Side-chain substitutions in a nanobody directed at a DUF3168 protein

The target, a DUF3168 domain-containing protein from Microbacteriaceae, is: MPGVELASVDELVYGFLSARVPVPVRTVVPASRPASFVRAWRTGGTTLNRVLDEPIVTVQAWASTAAEAEEIARLCHFAFLNEYTAMPLVRGVETVAGPYSDPDPDSQSPRYSLSVRMRVRAG

The starting nanobody is: QVQLVESGGGLVQAGDSLRLSCAASGRPTYPFYYGWFRQAPGKERERVASIFVYTDSKDYADSVKGRFTISRDNAKRTLYLQMNTLKPEDTAVYYCAAFDVLNIQYWGQGTQVTVSS

Structure prediction before any mutation:
């Protein structure tokens, strides 16, 4: 009966960032975009077995200016590196990339991106 | 040292209004956002409202749009949350936050708001 299951990474990250950043958090770019928001979702990583997962999560900070986007991205990055234990079963986080400037090619909207690898262990 | 102190919470009835204040003291800060967050028992903390300092643009959680108004007074280093038409689901500890450059965040200790039906 006692067992462990890997947590939904997108759900963990949504709750984690929504509690810590001053802008809306989403997993997709919404059709009706806020002026500033964060998109965060799993973009890779390896599920090693039913108790170990090492997801890669990408975060995009969208804003009206590059300076705002960078500051929002830095907030997200700081939260991951220093407060990841607020996510159940997350045992570690390391930076994969960024934060770096990553304007949206379609709209030219200012955007900064980063990626982290998380270590998720159910037991 | 920087301190944020919330005040104005209390016990009220559904339909009432409250105004929360958040006073900053200590050394100067350089925020690019201010925010109000809340945490109900057994739930994760959630954003209620925020102000982008450079343009004074405001954003609200869907659950409070039209009922709550965030504002600030820079001269007094004070952030406000006007809460109208309060509902029992607004019951929570309310926290103010300042989001400074250089990844510095300041959080108050919170003020309780309880809305009875």
């Amino acid at each position: 009966m006692p067992g462990v299951e890997l947590a939904s990474v997108d759900e963990l990250v949504y709750g984690f960032l929504s509690a810590r950043v001053p802008v809306p958090v989403r997993t997709v770019v919404p059709a009706s975009r806020p002026a500033s928001f964060v998109r965060a979702w799993r973009t890779g990583g390896t599920t090693l077995n039913r108790v170990l997962d090492e997801p890669i999560v990408t975060v995009q900070a969208w804003a009206s200016t590059a300076a705002e986007a960078e500051e929002i991205a830095r907030l997200c990055h700081f939260a991951f590196l220093n407060e990841y234990t607020a996510m159940p079963l997350v045992r570690g986080v390391e930076t994969v990339a960024g934060p770096y400037s990553d304007p949206d090619p379609d709209s030219q909207s200012p955007r900064y991106s980063l990626s982290v690898r998380m270590r998720v262990r159910a037991g | 040292q920087v301190q944020l102190v919330e005040s104005g919470g209390g016990l009220v009835q559904a339909g009432d209004s409250l105004r929360l204040s958040c006073a900053a003291s200590g050394r100067p800060t350089y925020p690019f956002y201010y925010g109000w967050f809340r945490q109900a028992p057994g739930k994760e903390r959630e954003r209620v409202a925020s102000i982008f300092v450079y343009t004074d643009s405001k954003d609200y959680a869907d659950s409070v749009k039209g009922r709550f108004t965030i504002s600030r007074d820079n001269a007094k280093r004070t952030l406000y949350l006007q809460m109208n038409t309060l509902k029992p689901e607004d019951t929570a500890v309310y926290y103010c936050a300042a989001f400074d450059v250089l990844n510095i965040q300041y959080w108050g200790q919170g003020t309780q708001v309880t809305v009875s039906s």

The site comprises two helical stretches of the target, around A19 and from E68 to F78, and neighbouring loops, chiefly V21 to P24. It offers nonpolar surface at P22 and L75, bordered by charged side chains. Numbering is sequential along each chain and follows no antibody scheme. All structures and binding outcomes here are computational predictions, not experimental measurements. The starting nanobody is the first working design.

1. F32L presumably makes the binder far inferior to the working design in binding the target. In CDR1, F32 lies against target E71 and L75; with leucine, the model finds no reliable pose. A broad, flat ring may cover this helix face better than a branched chain.

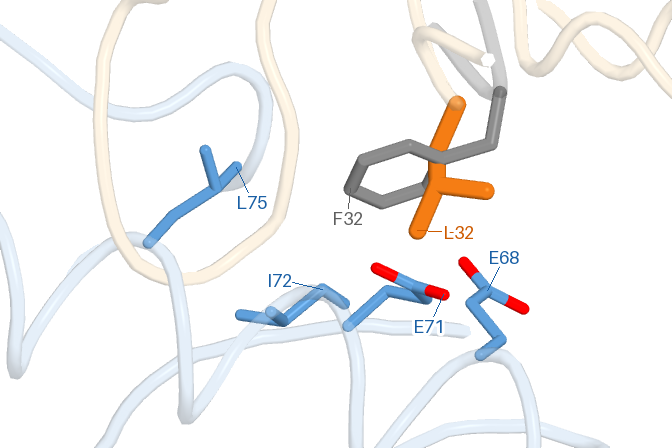
F32L overlaid on the earlier pose near target E68, E71, I72 and L75, with the old side chain gray, the new one orange and target residues blue. Each close-up shows one of several predicted models, with close polar atoms joined by dashes; the text follows the consensus of the predictions, so the two can differ.

2. The N103G variant is predicted to lose affinity. N103, in CDR3, rests on target R74 and F78, whereas glycine only grazes these and L75. Binder Q105 also loses its contact with L75, so the cost may reflect how this particular loop settles as well as the missing side chain.

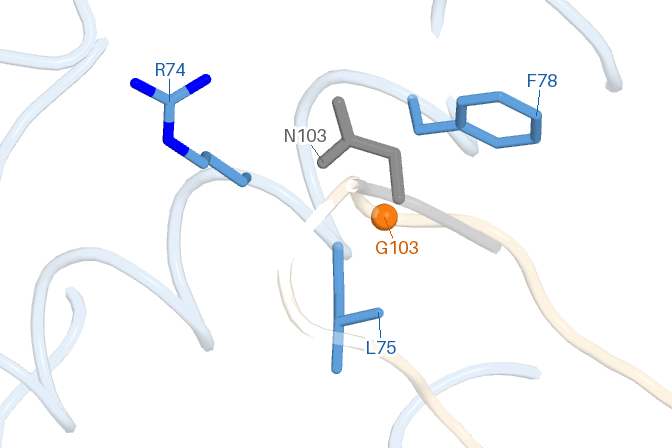
N103G beside target R74, L75 and F78.

3. F32G is thought to leave the binder much less able to bind. Glycine removes the whole side chain that covers target E71 and L75, and no dependable complex emerges, again suggesting that the ring matters.

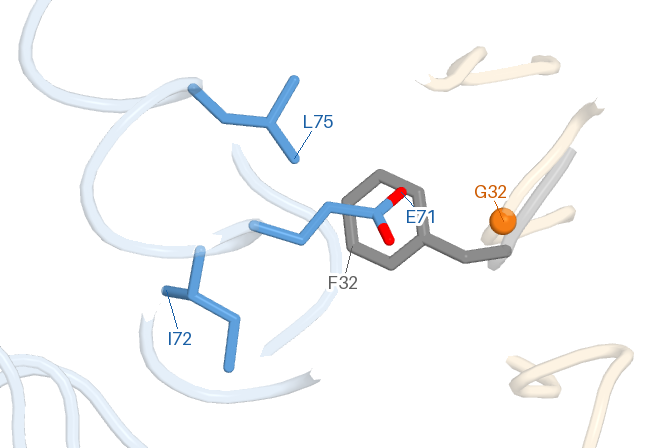
F32G beside target E71, I72 and L75.

4. With S50M, predicted binding falls sharply. In CDR2, S50 sits against target P22 and hydrogen-bonds to its backbone; the variant cannot be placed with confidence. Methionine lacks the hydroxyl and is probably too long for so close an approach.

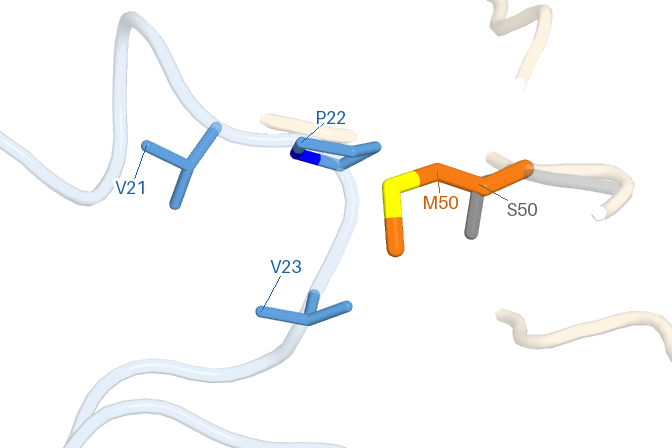
S50M overlaid on the earlier pose near target V21, P22 and V23.

5. F99M presumably makes a far poorer binder than the working design. F99, in CDR3, touches both target P22 and L75, bridging loop and helix. The pose becomes uncertain with methionine, which is also nonpolar but may be too flexible and slender to fill this space.

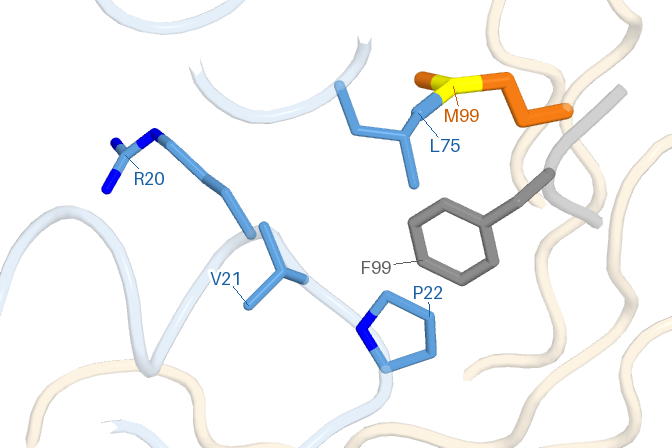
F99M beside target R20, V21, P22 and L75.

6. The variant combining Y33E and S50P is expected to lose much of its affinity. In CDR1, Y33 lies on target P22, V23 and E68 and hydrogen-bonds to E68, which glutamate could repel. Proline removes the hydroxyl of S50, whose partner is the P22 backbone. No credible pose remains, and either substitution could be responsible.

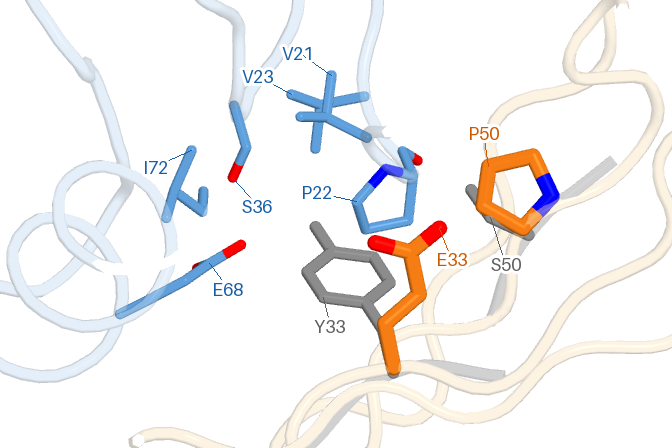
Y33E and S50P overlaid on the earlier pose near target V21, P22, V23, S36, E68 and I72.

7. L102N is thought to leave the binder far less able to bind. L102, in CDR3, has no steady target contact, so contacts do not explain why the variant lacks a convincing pose. A small polar residue here may disturb the loop itself.

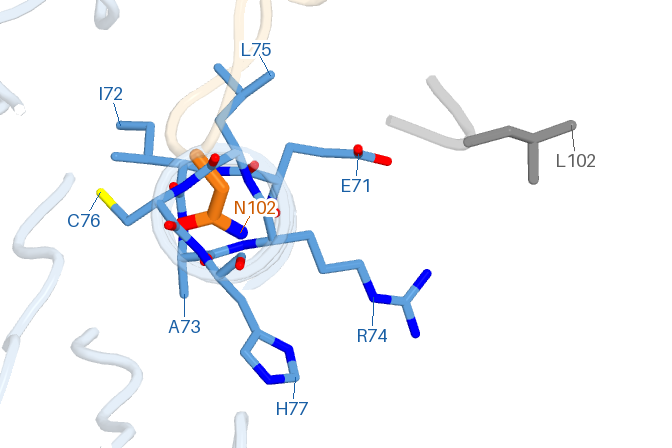
L102N overlaid on the earlier pose near target E71 to H77.

8. If F32I and L102I are applied together, modelled binding goes down. I32 keeps the contact with target E71 but loses L75, while position 102 still has no steady partner. Binder V101 also leaves E71, and Q105 leaves L75. This fits a preference for phenylalanine at 32, although the two substitutions are not separated.

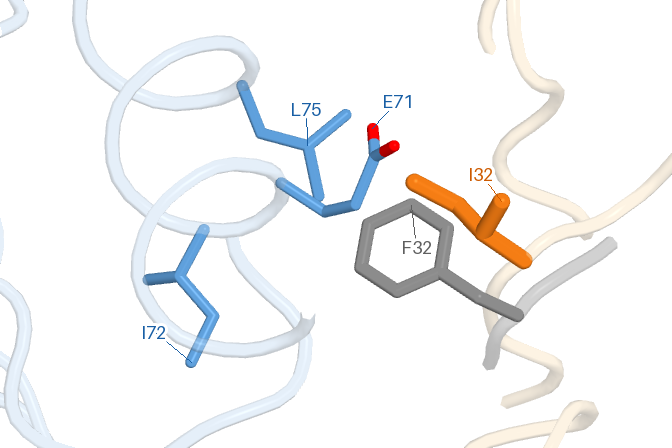
F32I beside target E71, I72 and L75.

9. Y33F presumably makes the binder markedly inferior to the working design. The ring that meets target P22 and V23 remains, but the hydroxyl is gone and the model no longer settles on a pose. The hydrogen bond to E68 therefore appears important.

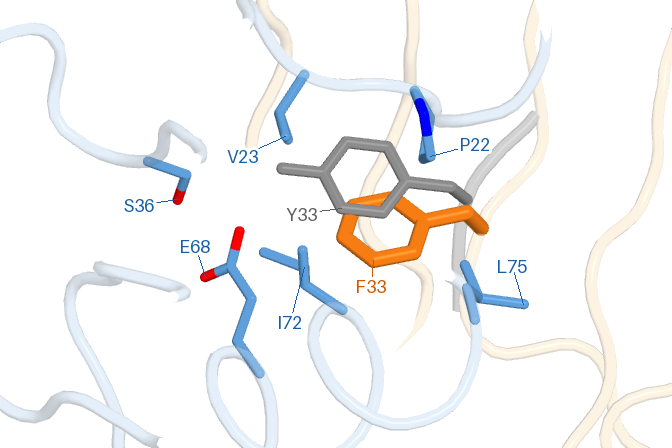
Y33F beside target P22, V23, S36, E68, I72 and L75.

10. The N103D variant is predicted to suffer a large loss of affinity. Asparagine lies against target R74 and F78, and aspartate might seem a natural partner for the arginine, yet it yields no trustworthy pose. Burying a charge beside F78 may cost more than pairing returns.

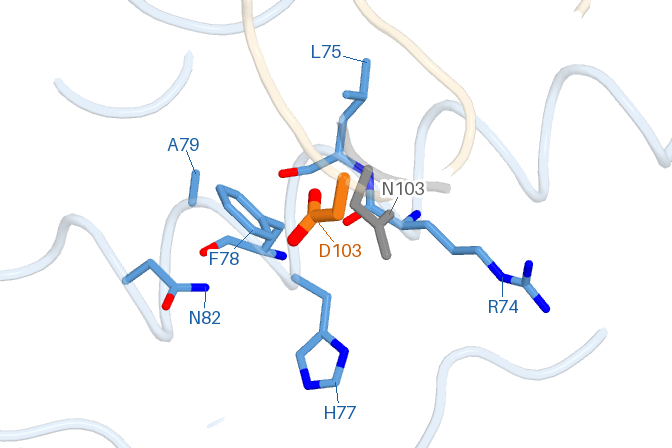
N103D overlaid on the earlier pose near target R74, L75, H77, F78, A79 and N82.

11. N103Y with Q105S is thought to leave the binder better able to bind. Y103 retains target R74 and F78 and adds E71 and L75, while S105 gives up glutamine's contact with L75 and binder V101 loses E71. Wider coverage by the ring or a less crowded CDR3 could each explain the gain. Both substitutions enter the working design.

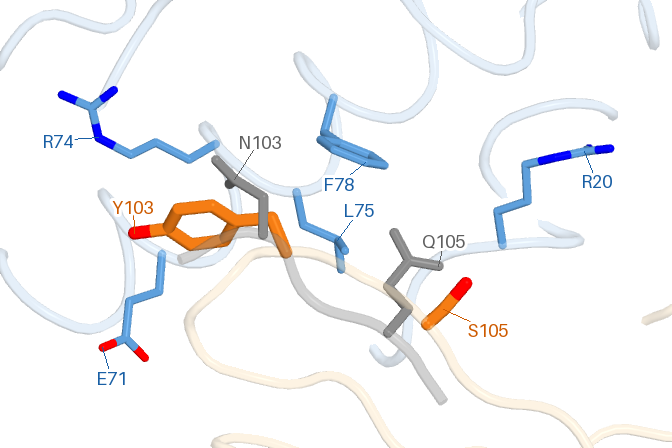
N103Y and Q105S beside target R20, E71, R74, L75 and F78.

12. If F32L and Y103R are applied, predicted binding drops steeply. Both rings on the target's E71–F78 stretch are replaced, and the pose is left unresolved. Arginine might repel target R74, but F32L alone is already very costly in design 1, so the contribution of Y103R is unknown.

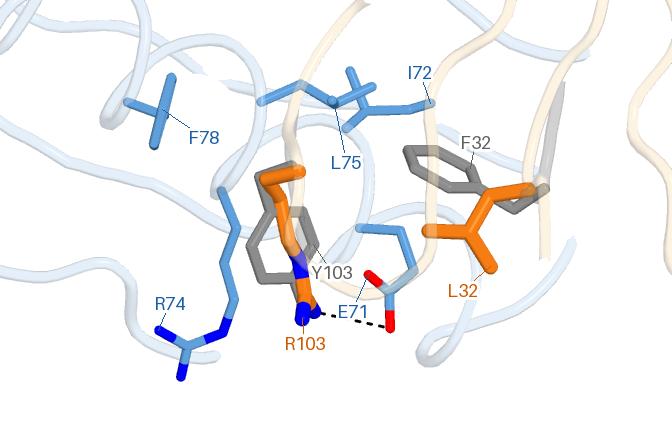
Y103R and F32L beside target E71, I72, R74, L75 and F78.

13. F99Y presumably makes the binder far weaker than the working design. Tyrosine keeps the ring that spans target P22 and L75, yet gives no reliable complex. Its hydroxyl may find neither room nor a partner; together with F99M, this suggests a close-fitting, nonpolar space.

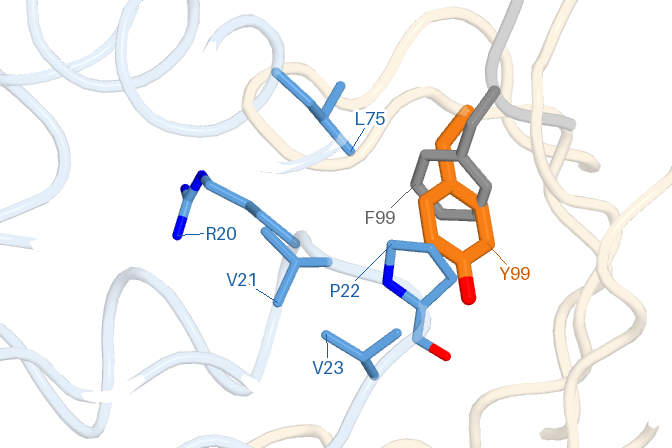
F99Y overlaid on the earlier pose near target R20, V21, P22, V23 and L75.

14. The L102Y variant is expected to keep roughly the affinity of the working design. Neither residue touches the target steadily. Given the result with asparagine, the loop may simply need a bulky, largely nonpolar side chain here. Leucine is retained.

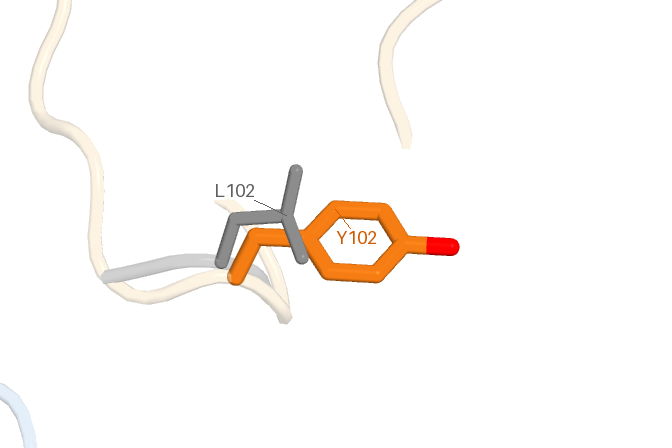
L102Y, with no target residue close enough to be drawn.

15. Y103G is thought to improve the binder's ability to bind. Glycine gives up tyrosine's packing and only brushes target R74, L75 and F78, but contacts form elsewhere: binder F32 reaches I72, Y54 hydrogen-bonds to E71, and V101 regains E71. Removing the ring may let the loops seat more closely. This sequence differs from design 2 only by Q105S, so serine at 105 appears to be what makes the glycine-containing loop favorable. It becomes the working design.

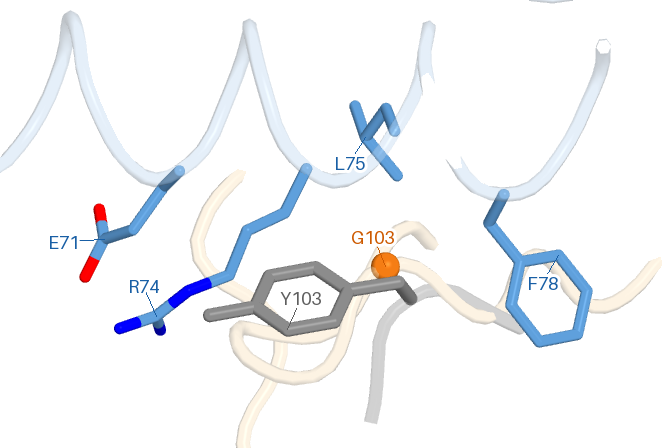
Y103G beside target E71, R74, L75 and F78.

16. If S57R is applied, predicted binding goes up. S57, in CDR2, has no steady target contact, whereas arginine lies against target A35, hydrogen-bonds to S36 and forms a salt bridge with E68. Its length and positive charge plausibly extend the interface to this loop while complementing the acidic helix. The substitution is kept.

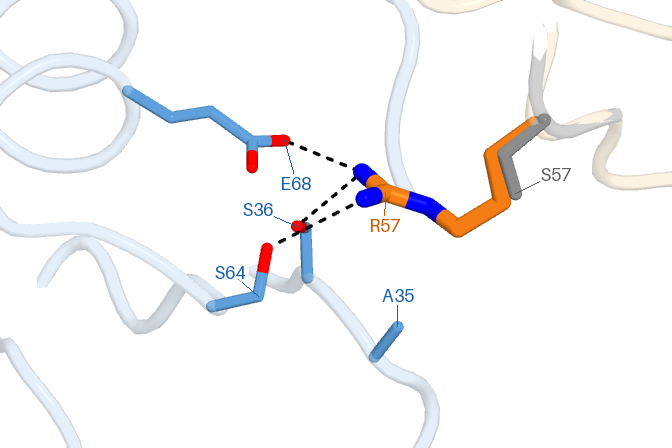
S57R beside target A35, S36, S64 and E68.

The best design overall carries S57R, N103G and Q105S. It has a confidently modelled interface and is predicted to bind far better than the starting nanobody. Its sequence is: QVQLVESGGGLVQAGDSLRLSCAASGRPTYPFYYGWFRQAPGKERERVASIFVYTDRKDYADSVKGRFTISRDNAKRTLYLQMNTLKPEDTAVYYCAAFDVLGISYWGQGTQVTVSS

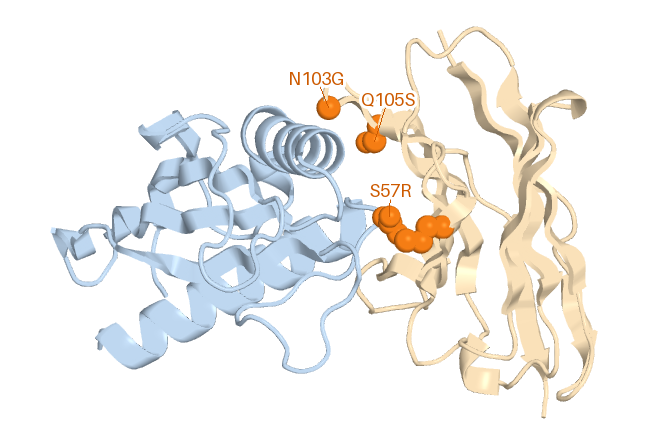
The final complex, with the target pale blue, the binder pale orange and the side chains that differ from the start as orange spheres.

The predictions favor a binder that covers target P22 and L75 with aromatic rings and supplies hydrogen-bond donors to E68. On the binder, this means phenylalanine at 32 against E71, I72 and L75, phenylalanine at 99 between P22 and L75, and tyrosine at 33 with its hydroxyl available to E68. Position 50 favors the small, hydrogen-bonding serine, and 57 a long, positive side chain. Framework residues F37, R45, R47 and W107 meet the target's A19–P24 stretch, although their preferences are untested.

In CDR3, the predictions favor glycine at 103 together with serine at 105; in the final model, binder V101 makes a backbone hydrogen bond to target R74 and I104 rests on F78. They argue against aliphatic replacements for the phenylalanines, adding a hydroxyl at 99 or removing one at 33, methionine at 50, aspartate at 103, and asparagine at 102, even though that position has no steady contact with the target.